# Substitutions in an antibody Fv against a Gracilimonas response regulator

The target is a response regulator transcription factor from Gracilimonas sp., possibly a single domain of it.

Target sequence: MDLDKLKTLSGREIEVLKLVAAMKTSAEIAESLLLTPKTVENHRGCIAKKLDLKGNNSVLRYAVKYRTEIKNFTIRPK

The site on the target includes a helix bearing Gly11, Arg12, Glu15 and Leu19, and a helical stretch from Ala30 to Leu33. A loop of Leu34, Leu35 and Thr36 leads into another helix, with Lys38, Thr39, Asn42 and His43. The target's tail lies at the edge.

Starting Fv: VH: QVQLVESGGGVVQPGRSLRLSCAASGFTSSNSDSHWVRQAPGKGLEWVAVMIQVTGLEDYVDSVKGRFTISRDNSKNTLYLQMNRLRAEDTAVYYCARYQRVTVIIGGRPQPPYMAVWGQGTTVTVSS VL: DIQMTQSPSSLSASVGDRVTITCRASQGIDDELGWYQQKPGKAPKRLIYAADKLQSGVPSRFSGSGSGTEFTLTISSVQPEDFVTYYCLQYYDSASTFGGGTKVEIK

Predicted complex (target, then binder):
């Protein structure tokens, strides 16, 4: 797991990644974050790009592999 | 029935601290994002901070990072903004705002309708 | 991070005119944009969410359009109470951003 790459994610992308790691679908994530499912899907695409992940369900596979680390990851204001 | 009331504003010298409060009533607790927004005299709206209920994420506008802290006391249904090392440019009316999901079934299609509720504001003046 | 450029900063109109206000985002934000109205001395009121969805209780003369980076608020026939200030807000990211505002003035 690359902490430097995780630091490049936006606040929304971190929220989406955490909820994917909690096994939420894009529709469930959208409901929780008050976004559309389309926007959640776009954030998942951006996560995959920033983390250099390839293939179907790459964000889910990554989130499952590093679930504990993602759950505990915190962005704090400077 | 849903209301937000801000308090804690006042006149303070630069470098001092204030804590703003935002008391909420009539809200359901699920899927509620809480925000602070400010407006300097004669200027536009500036988003300041958010606390995302479901993830616990906090985020801030760059100009207040490291100086302001958003927090919540669920037992009192109250949102706070701790403002440290205040500067003249922090002078503004501060609003709290909350968004929560209102479940609405329209034509079998899920829609993200939510209620945007704002308080009436509290004034912070930072001057010598 | 995401900059919102709102134009014009002010405009003049007569009652009954069609008014359009635009916002441009510095990156794609899908449809995660709201439009707000603010009367002097009052808190803002949301008119439009998700770019084109009318908030309950808002008159149907207000409409929103756009997606991606370009967005428009339209008032089809301006009424006396509409001569106030309007803001767009992106909530695509957790760090939201308001546009600079548009003051609609009576001609």
């Amino acid at each position: 797991m690359d902490l430097d790459k995780l630091k490049t994610l936006s606040g929304r992308e971190i929220e989406v990644l955490k909820l994917v790691a909690a096994m939420k679908t894009s529709a469930e994530i959208a409901e929780s974050l008050l976004l559309t499912p389309k926007t959640v899907e776009n954030h998942r695409g951006c996560i995959a790009k920033k983390l250099d992940l390839k293939g179907n369900n790459s964000v889910l596979r990554y989130a499952v592999k590093y679930r504990t680390e993602i759950k505990n990851f915190t962005i704090r204001p400077k | 029935q849903v209301q937000l009331v801000e308090s804690g504003g006042g006149v303070v010298q630069p470098g001092r601290s204030l804590r703003l409060s935002c008391a909420a009533s009539g809200f359901t607790s699920s899927n509620s994002d809480s925000h602070w927004v400010r407006q300097a005299p004669g200027k536009g709206l500036e988003w300041v901070a958010v606390m995302i209920q479901v993830t616990g994420l906090e985020d801030y506008v760059d100009s207040v990072k490291g100086r302001f802290t958003i927090s919540r006391d669920n037992s009192k249904n109250t949102l706070y903004l701790q403002m440290n090392r205040l500067r003249a440019e922090d002078t503004a009316v501060y609003y709290c705002a909350r968004y929560q999901r209102v479940t609405v079934i329209i034509g079998g299609r899920p829609q993200p309708p939510y209620m945007a509720v704002w308080g009436q504001g509290t004034t912070v003046t930072v001057s010598s | 991070d995401i900059q919102m450029t709102q134009s014009p900063s002010s405009l003049s109109a007569s009652v009954g005119d069609r008014v359009t206000i635009t916002c441009r985002a510095s990156q794609g934000i899908d449809d995660e944009l709201g439009w707000y109205q603010q009367k002097p001395g009052k808190a803002p009121k949301r008119l439009i969410y998700a770019a084109d969805k009318l908030q309950s209780g808002v008159p149907s003369r207000f409409s929103g359009s756009g997606s991606g980076t370009e967005f428009t608020l339209t008032i089809s026939s301006v009424q006396p109470e509409d001569f106030v200030t309007y803001y767009c807000l992106q909530y695509y990211d957790s760090a939201s951003t308001f546009g600079g505002g548009t003051k609609v003035e009576i001609k």

Residues are numbered sequentially along each chain, without an antibody numbering scheme. All structures and outcomes here are model predictions, and none has been measured. Each trial modifies the working design, the best so far, which changes only when a variant improves on it.

## The light-chain loops and CDR-H3

Trial 1 changes light-chain Tyr92 to Asp. The tyrosine, in CDR-L3, packs against the target's Thr39 and His43, and its backbone hydrogen-bonds to Arg12 and His43. The predicted affinity conferred by Asp trails that of the working design by a wide margin. The variant has no reliable bound structure. A short, charged side chain probably cannot replace the ring's broad surface.

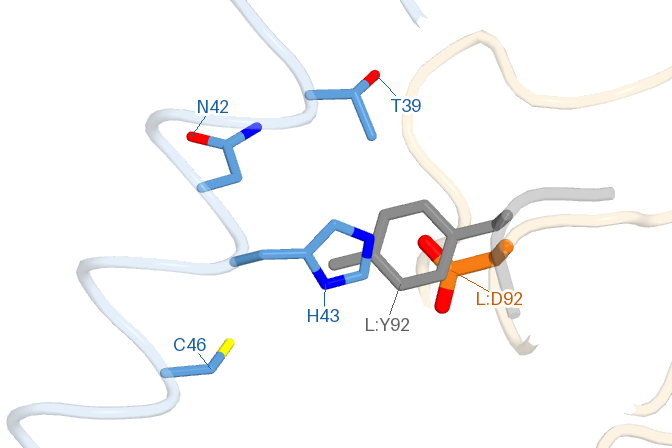
Light-chain Tyr92 (gray) to Asp (orange), overlaid on the earlier pose, with target Thr39, Asn42, His43 and Cys46 in blue. Dashes in these pictures mark polar contacts in a single prediction; the description keeps to bonds found in a majority of the models.

Trial 2 changes heavy-chain Tyr99 to Leu, at a CDR-H3 position that only grazes the target's Leu34. Predicted affinity turns out essentially unchanged. Leucine does rest against Leu34, but this hydrophobic contact may only make up for whatever the tyrosine provides. Tyr99 stays.

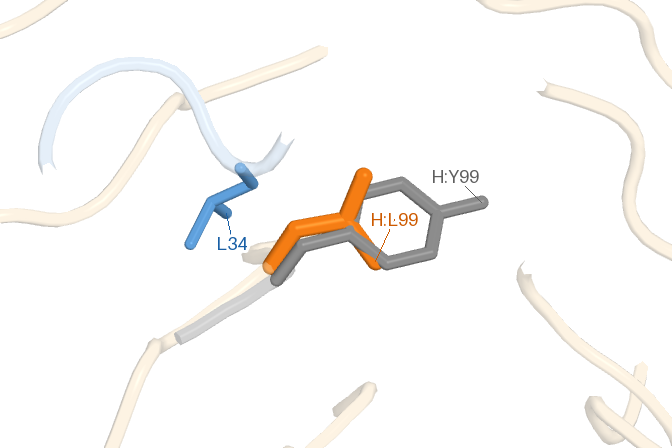
Heavy-chain Tyr99 to Leu, beside target Leu34.

Trial 3 changes light-chain Asp31 to Leu. The CDR-L1 aspartate makes only faint contact with the target's Thr36 and Thr39. Against the working design, the predicted advantage in binding goes to the variant. Leucine packs on Thr36, plausibly offering a nonpolar surface that is easier to bury than a carboxylate with no partner. Leu31 is carried forward.

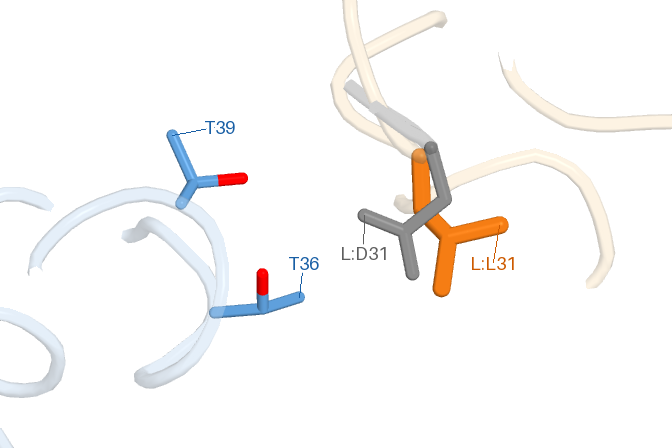
Light-chain Asp31 to Leu, near target Thr36 and Thr39.

Trial 4 changes heavy-chain Pro112 to Lys, where the CDR-H3 proline has no lasting contact with the target. The modelled affinity conferred by Lys exceeds that of the working design. Lysine forms a salt bridge with the target's Glu31, while heavy-chain Arg101 stops packing on that residue. The charge pair may help, as may freeing the loop from proline's constraint. Lys112 is kept.

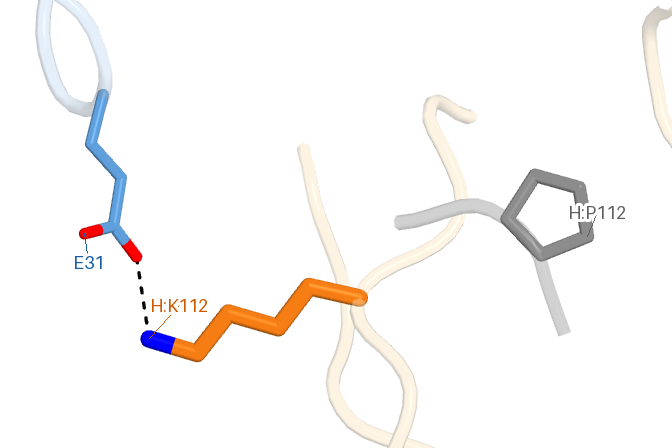
Heavy-chain Pro112 to Lys near target Glu31, with the old binder overlaid on the new pose.

## CDR-H1 and CDR-H2

Trial 5 changes heavy-chain Asn31 to Lys, at a CDR-H1 position with no consistent target contact. Computed affinity comes out about the same. The lysine finds no steady partner either, which probably explains the indifference, although light-chain Leu31 slips off the target's Thr36. Asn31 stays.

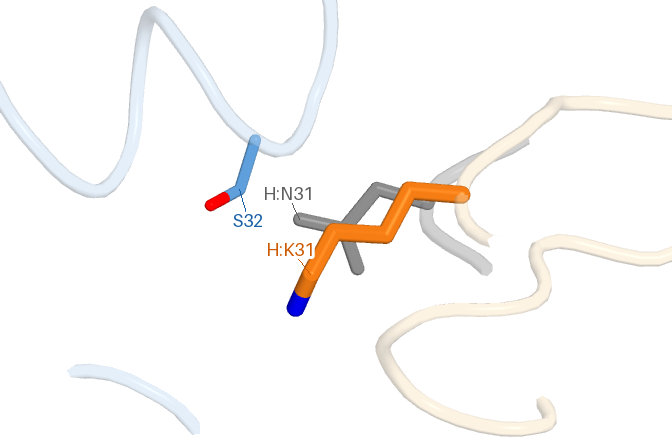
Heavy-chain Asn31 to Lys, with target Ser32.

Trial 6 changes heavy-chain Ile52 to Thr. The CDR-H2 isoleucine lies against the target's Glu15. In predicted binding, variant and working design roughly tie. Threonine hydrogen-bonds to Glu15, heavy-chain Val54 reaches the target's Leu19, and light-chain Ser94 leaves Gly11. The polar bond seems to be an even trade for the packing, and Ile52 stays.

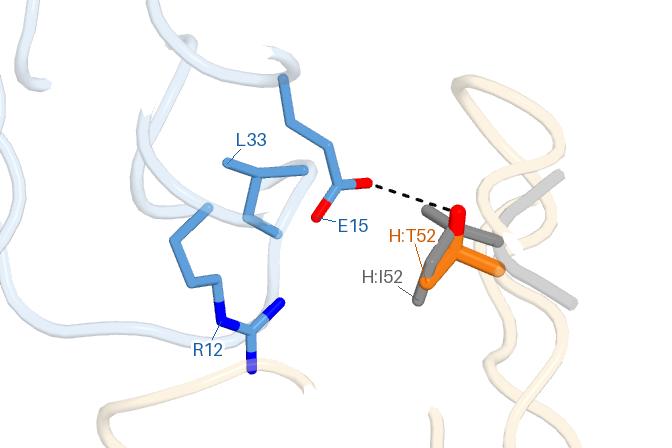
Heavy-chain Ile52 to Thr, with target Arg12, Glu15 and Leu33.

## CDR-L1 and CDR-L3

Trial 7 changes light-chain Glu32 to Phe and light-chain Ser94 to Tyr. The glutamate packs on the target's Leu35, Thr36 and Thr39, and hydrogen-bonds to both threonines and the Thr36 backbone. The serine sits against the target's Gly11. The pair's predicted affinity falls far short of the working design's. No dependable pose emerges. Phenylalanine cannot make the glutamate's hydrogen bonds, and tyrosine may crowd Gly11, but the two effects cannot be separated.

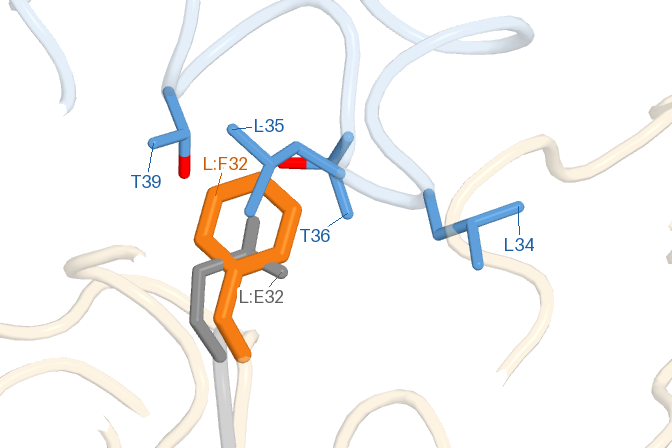
Light-chain Glu32 to Phe, overlaid on the earlier pose, with target Leu34, Leu35, Thr36 and Thr39.

## CDR-H2 beside the target's Glu15

Trial 8 changes heavy-chain Thr55 to Asn. In the working design, the threonine hydrogen-bonds to the target's Glu15 and packs on Glu15 and Leu19. Predicted affinity turns out much lower. Asparagine merely brushes the target's Glu15 and Lys18, and heavy-chain Arg101 shifts its packing from Leu34 to Glu31. Polarity alone appears insufficient without threonine's compact, branched shape.

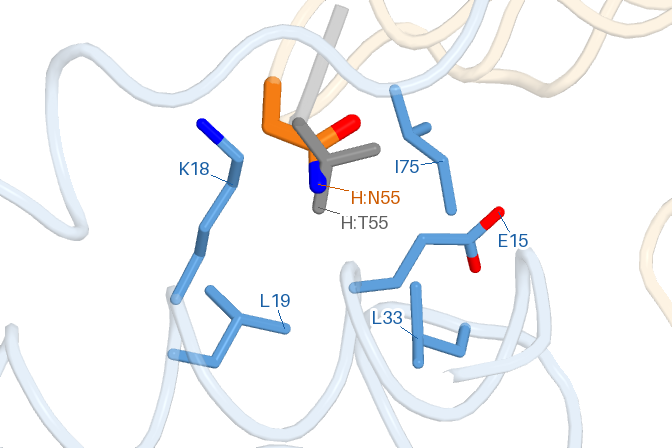
Heavy-chain Thr55 to Asn, with target Glu15, Lys18 and Leu19.

Trial 9 changes heavy-chain Thr55 to Trp and heavy-chain Leu57 to Lys. Both original residues touch the target's Glu15, and the leucine also covers Gly11. The predicted advantage in binding goes heavily to the working design. The model cannot place the variant with confidence. The bulky indole may not fit, or lysine may be a poor substitute for leucine's packing; either could be responsible.

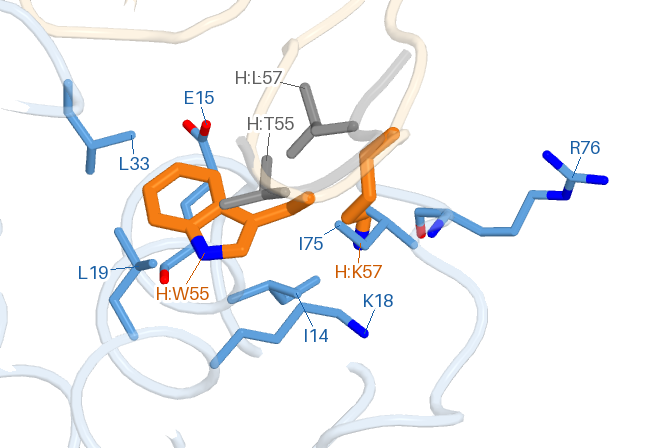
Heavy-chain Thr55 to Trp and Leu57 to Lys, overlaid on the earlier pose, with target Ile14, Glu15, Lys18 and Leu19.

Trial 10 changes heavy-chain Thr55 to Val, replacing the hydroxyl at the target's Glu15 with a methyl group. The expected affinity conferred by Val trails that of the working design. Valine packs on the target's Glu15, Lys18 and Leu19 but makes no hydrogen bond, and heavy-chain Leu57 moves from Gly11 to Lys18. Since the loss is smaller than with Asn, shape and hydroxyl both seem to matter. Thr55 stays.

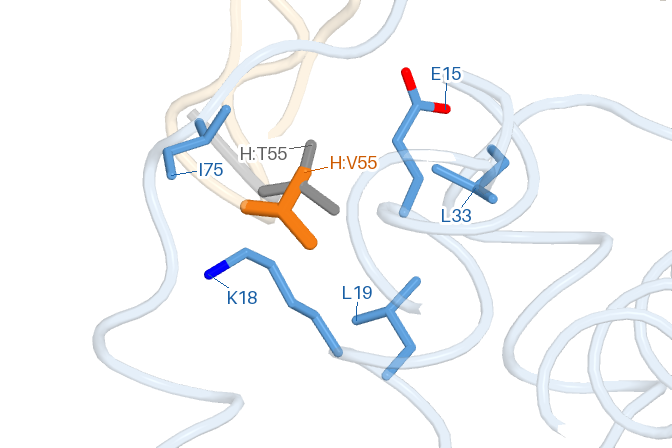
Heavy-chain Thr55 to Val, with target Glu15, Lys18 and Leu19.

## The CDR1 loops and CDR-L3

Trial 11 changes light-chain Asp30 to Val. The aspartate hydrogen-bonds to the target's Thr39 and Asn42 and rests on Thr39. Modelled affinity turns out higher. Valine packs across the target's Lys38, Thr39 and Asn42, and light-chain Tyr92 takes up a hydrogen bond to Asn42. Heavy-chain Asp33 and Tyr114 also gain contacts with the target's Leu34. Exposed hydrogen bonds compete with water, so nonpolar cover may be worth more here. Val30 is carried forward.

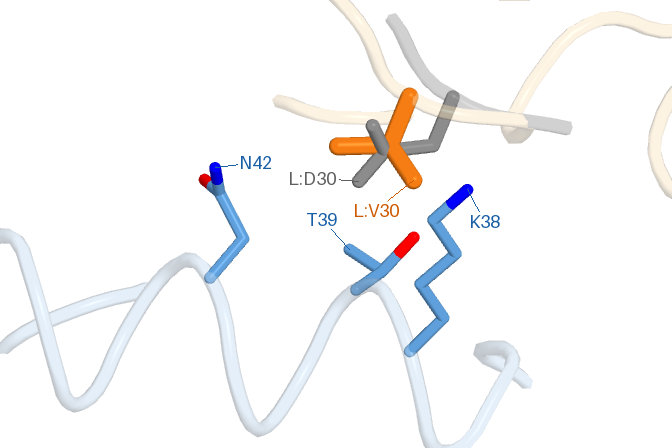
Light-chain Asp30 to Val, with target Lys38, Thr39 and Asn42.

Trial 12 changes heavy-chain Asn31 to Lys in this updated design, where the asparagine skims the target's Ser32 and Leu34. Predicted binding is close to a tie with the working design. Lysine now lies against Ser32, but heavy-chain Tyr114 loses its hydrogen bond to the Leu34 backbone. The position appears peripheral in both backgrounds, and Asn31 stays.

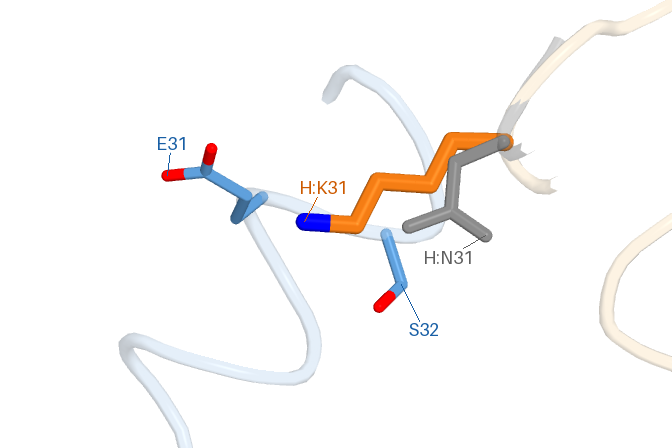
Heavy-chain Asn31 to Lys, with target Glu31 and Ser32.

Trial 13 changes light-chain Tyr91 to Glu and light-chain Tyr92 to Phe. Both backbones hydrogen-bond to the target's Arg12. Tyr91 packs on the target's Leu35, while Tyr92 covers Thr39, Asn42 and His43 and hydrogen-bonds to Asn42. The pair's computed affinity is below that of the working design. Glu91 hardly reaches Arg12 or Leu35, and Phe92 keeps only the packing on Thr39 and His43. The lost packing and hydrogen bonds could both contribute, so neither substitution can be singled out.

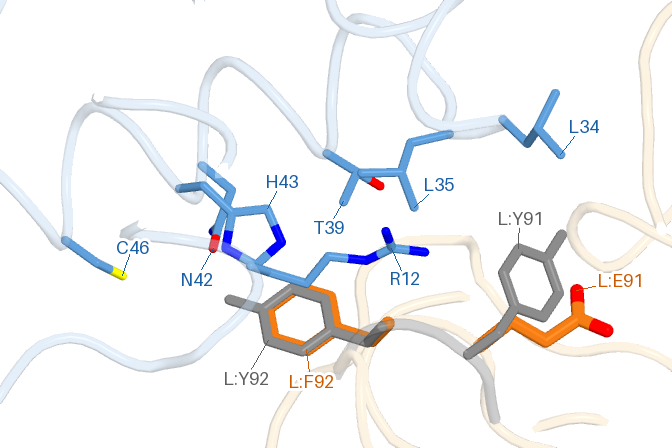
Light-chain Tyr91 to Glu and Tyr92 to Phe, with target Arg12, Leu35, Thr39, Asn42 and His43.

## CDR-H3 beside the target's Leu34

Trial 14 changes heavy-chain Lys112 to Asn and heavy-chain Tyr114 to Ile. The lysine pairs with the target's Glu31, while the tyrosine packs on Leu34 and hydrogen-bonds to the backbone of Leu34 and Leu35. Predicted affinity comes out higher. Asn112 only grazes Glu31, Ile114 keeps the Leu34 packing, and heavy-chain Arg101 gains hydrogen bonds to the backbone of the target's Ala30 and Glu31. The smaller residues may let the arginine settle, though neither can be credited alone. Both are kept, so the salt bridge from position 112 appears dispensable.

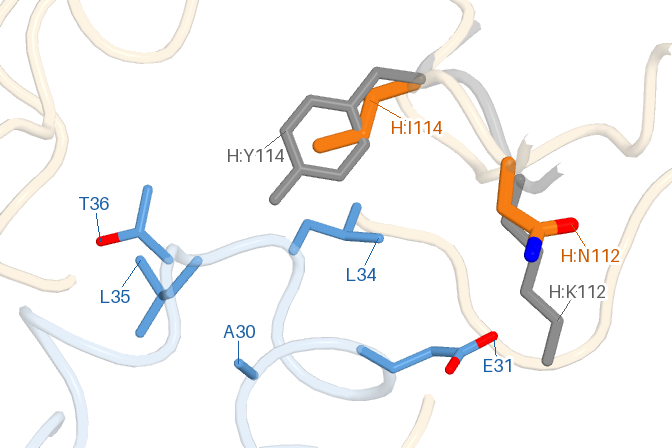
Heavy-chain Lys112 to Asn and Tyr114 to Ile, with target Ala30, Glu31, Leu34 and Leu35.

Trial 15 changes heavy-chain Gln100 to Trp, where the glutamine has marginal contact with the target's Leu34. In modelled binding, variant and working design are about level. Tryptophan's contact is just as slight, suggesting that its extra bulk lies outside the interface. Gln100 stays.

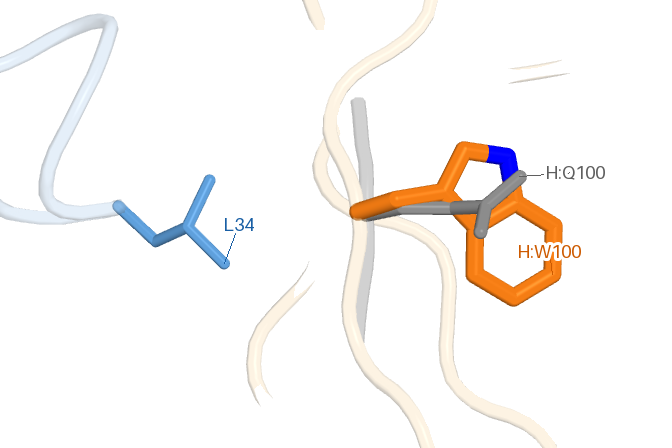
Heavy-chain Gln100 to Trp, near target Leu34.

## CDR-H2, CDR-L3 and CDR-H3

Trial 16 changes heavy-chain Val54 to Leu. The valine sits against the target's Ser32. The predicted affinity conferred by Leu trails that of the working design. Leucine keeps Ser32 and also reaches the target's Leu19, so the contacts do not explain the loss. Val54 stays.

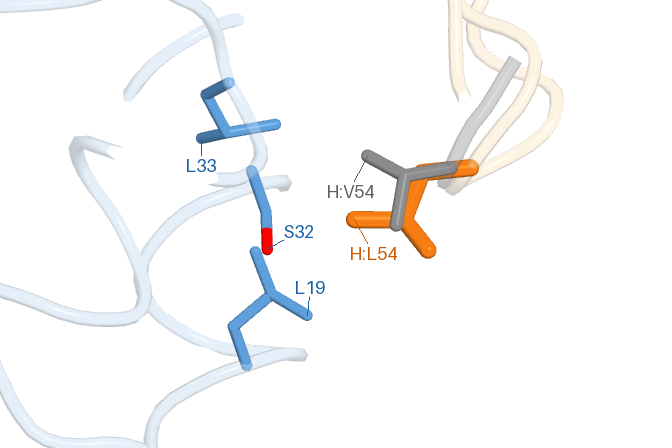
Heavy-chain Val54 to Leu, with target Leu19, Ser32 and Leu33.

Trial 17 changes light-chain Asp93 to Leu. In the working design, the aspartate lightly touches the target's Ser10 and Arg12. Expected affinity turns out far lower. Leucine only brushes Arg12, heavy-chain Asp33 and Ile114 lose the target's Leu34, and light-chain Tyr91 loses Leu35. The aspartate may complement Arg12's charge or hold CDR-L3 in shape, and it stays.

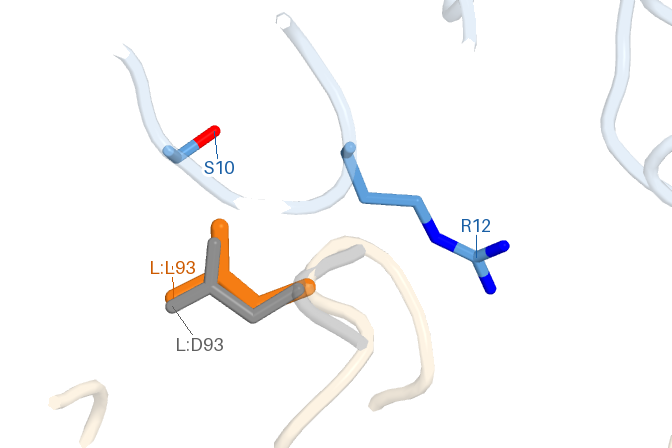
Light-chain Asp93 to Leu, with target Ser10 and Arg12.

Trial 18 changes heavy-chain Tyr99 to Phe, removing the hydroxyl from a residue that still scarcely meets the target's Leu34. The predicted advantage in binding lies strongly with the working design. Phenylalanine's own contact is similar, but other residues rearrange. Heavy-chain Asp33 leaves Leu34 for a salt bridge with the target's Arg12, and CDR-H2 loses packing on Ser32 and Glu15 while gaining it on Ile14 and Lys18. Leucine also lacks the hydroxyl and is tolerated in the starting design, so the cause is unclear and may depend on the background. Tyr99 stays.

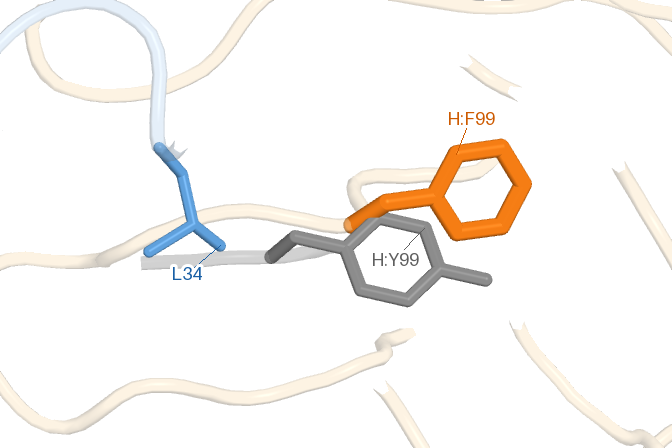
Heavy-chain Tyr99 to Phe, beside target Leu34.

## The whole interface

The best design is the one from trial 14. It differs from the start by light-chain Asp30 to Val and Asp31 to Leu, and heavy-chain Pro112 to Asn and Tyr114 to Ile. Its predicted binding is far stronger than the starting Fv's, and its interface is modelled with confidence.

Final Fv: VH: QVQLVESGGGVVQPGRSLRLSCAASGFTSSNSDSHWVRQAPGKGLEWVAVMIQVTGLEDYVDSVKGRFTISRDNSKNTLYLQMNRLRAEDTAVYYCARYQRVTVIIGGRPQNPIMAVWGQGTTVTVSS VL: DIQMTQSPSSLSASVGDRVTITCRASQGIVLELGWYQQKPGKAPKRLIYAADKLQSGVPSRFSGSGSGTEFTLTISSVQPEDFVTYYCLQYYDSASTFGGGTKVEIK

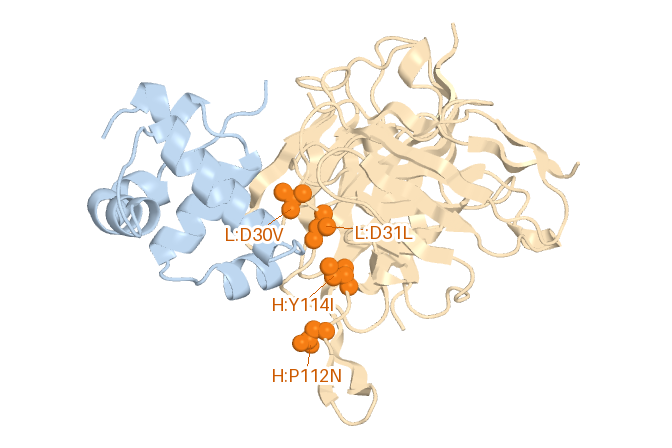
The final complex, with the target in pale blue, the binder in pale orange and the side chains that differ from the start as orange spheres.

## What this target wants from a binder

Over the target's Thr36, Lys38, Thr39 and Asn42, the predictions favor aliphatic side chains at light-chain 30 and 31, next to the hydrogen-bonding light-chain Glu32. They favor keeping light-chain Tyr91 and Tyr92, whose rings cover the target's Leu35, Thr39 and His43 and whose backbones meet Arg12, along with light-chain Asp93. The cases for Glu32 and Tyr91 rest on paired substitutions.

At the target's Glu15, the predictions favor the small, branched, hydroxyl-bearing heavy-chain Thr55, flanked by Val54 and Leu57. Around the target's Glu31 and Leu34, they favor heavy-chain Arg101 reaching the backbone, with Asn112 and Ile114 as a pair. Heavy-chain 31 and 100 appear tolerant, and heavy-chain 52 accepts Ile or Thr.

The predictions argue against Asp at light-chain 92, Leu at light-chain 93, Phe at heavy-chain 99, and larger side chains at heavy-chain 54 and 55. An added contact does not ensure a predicted gain, and a residue with little direct contact may still support the whole pose.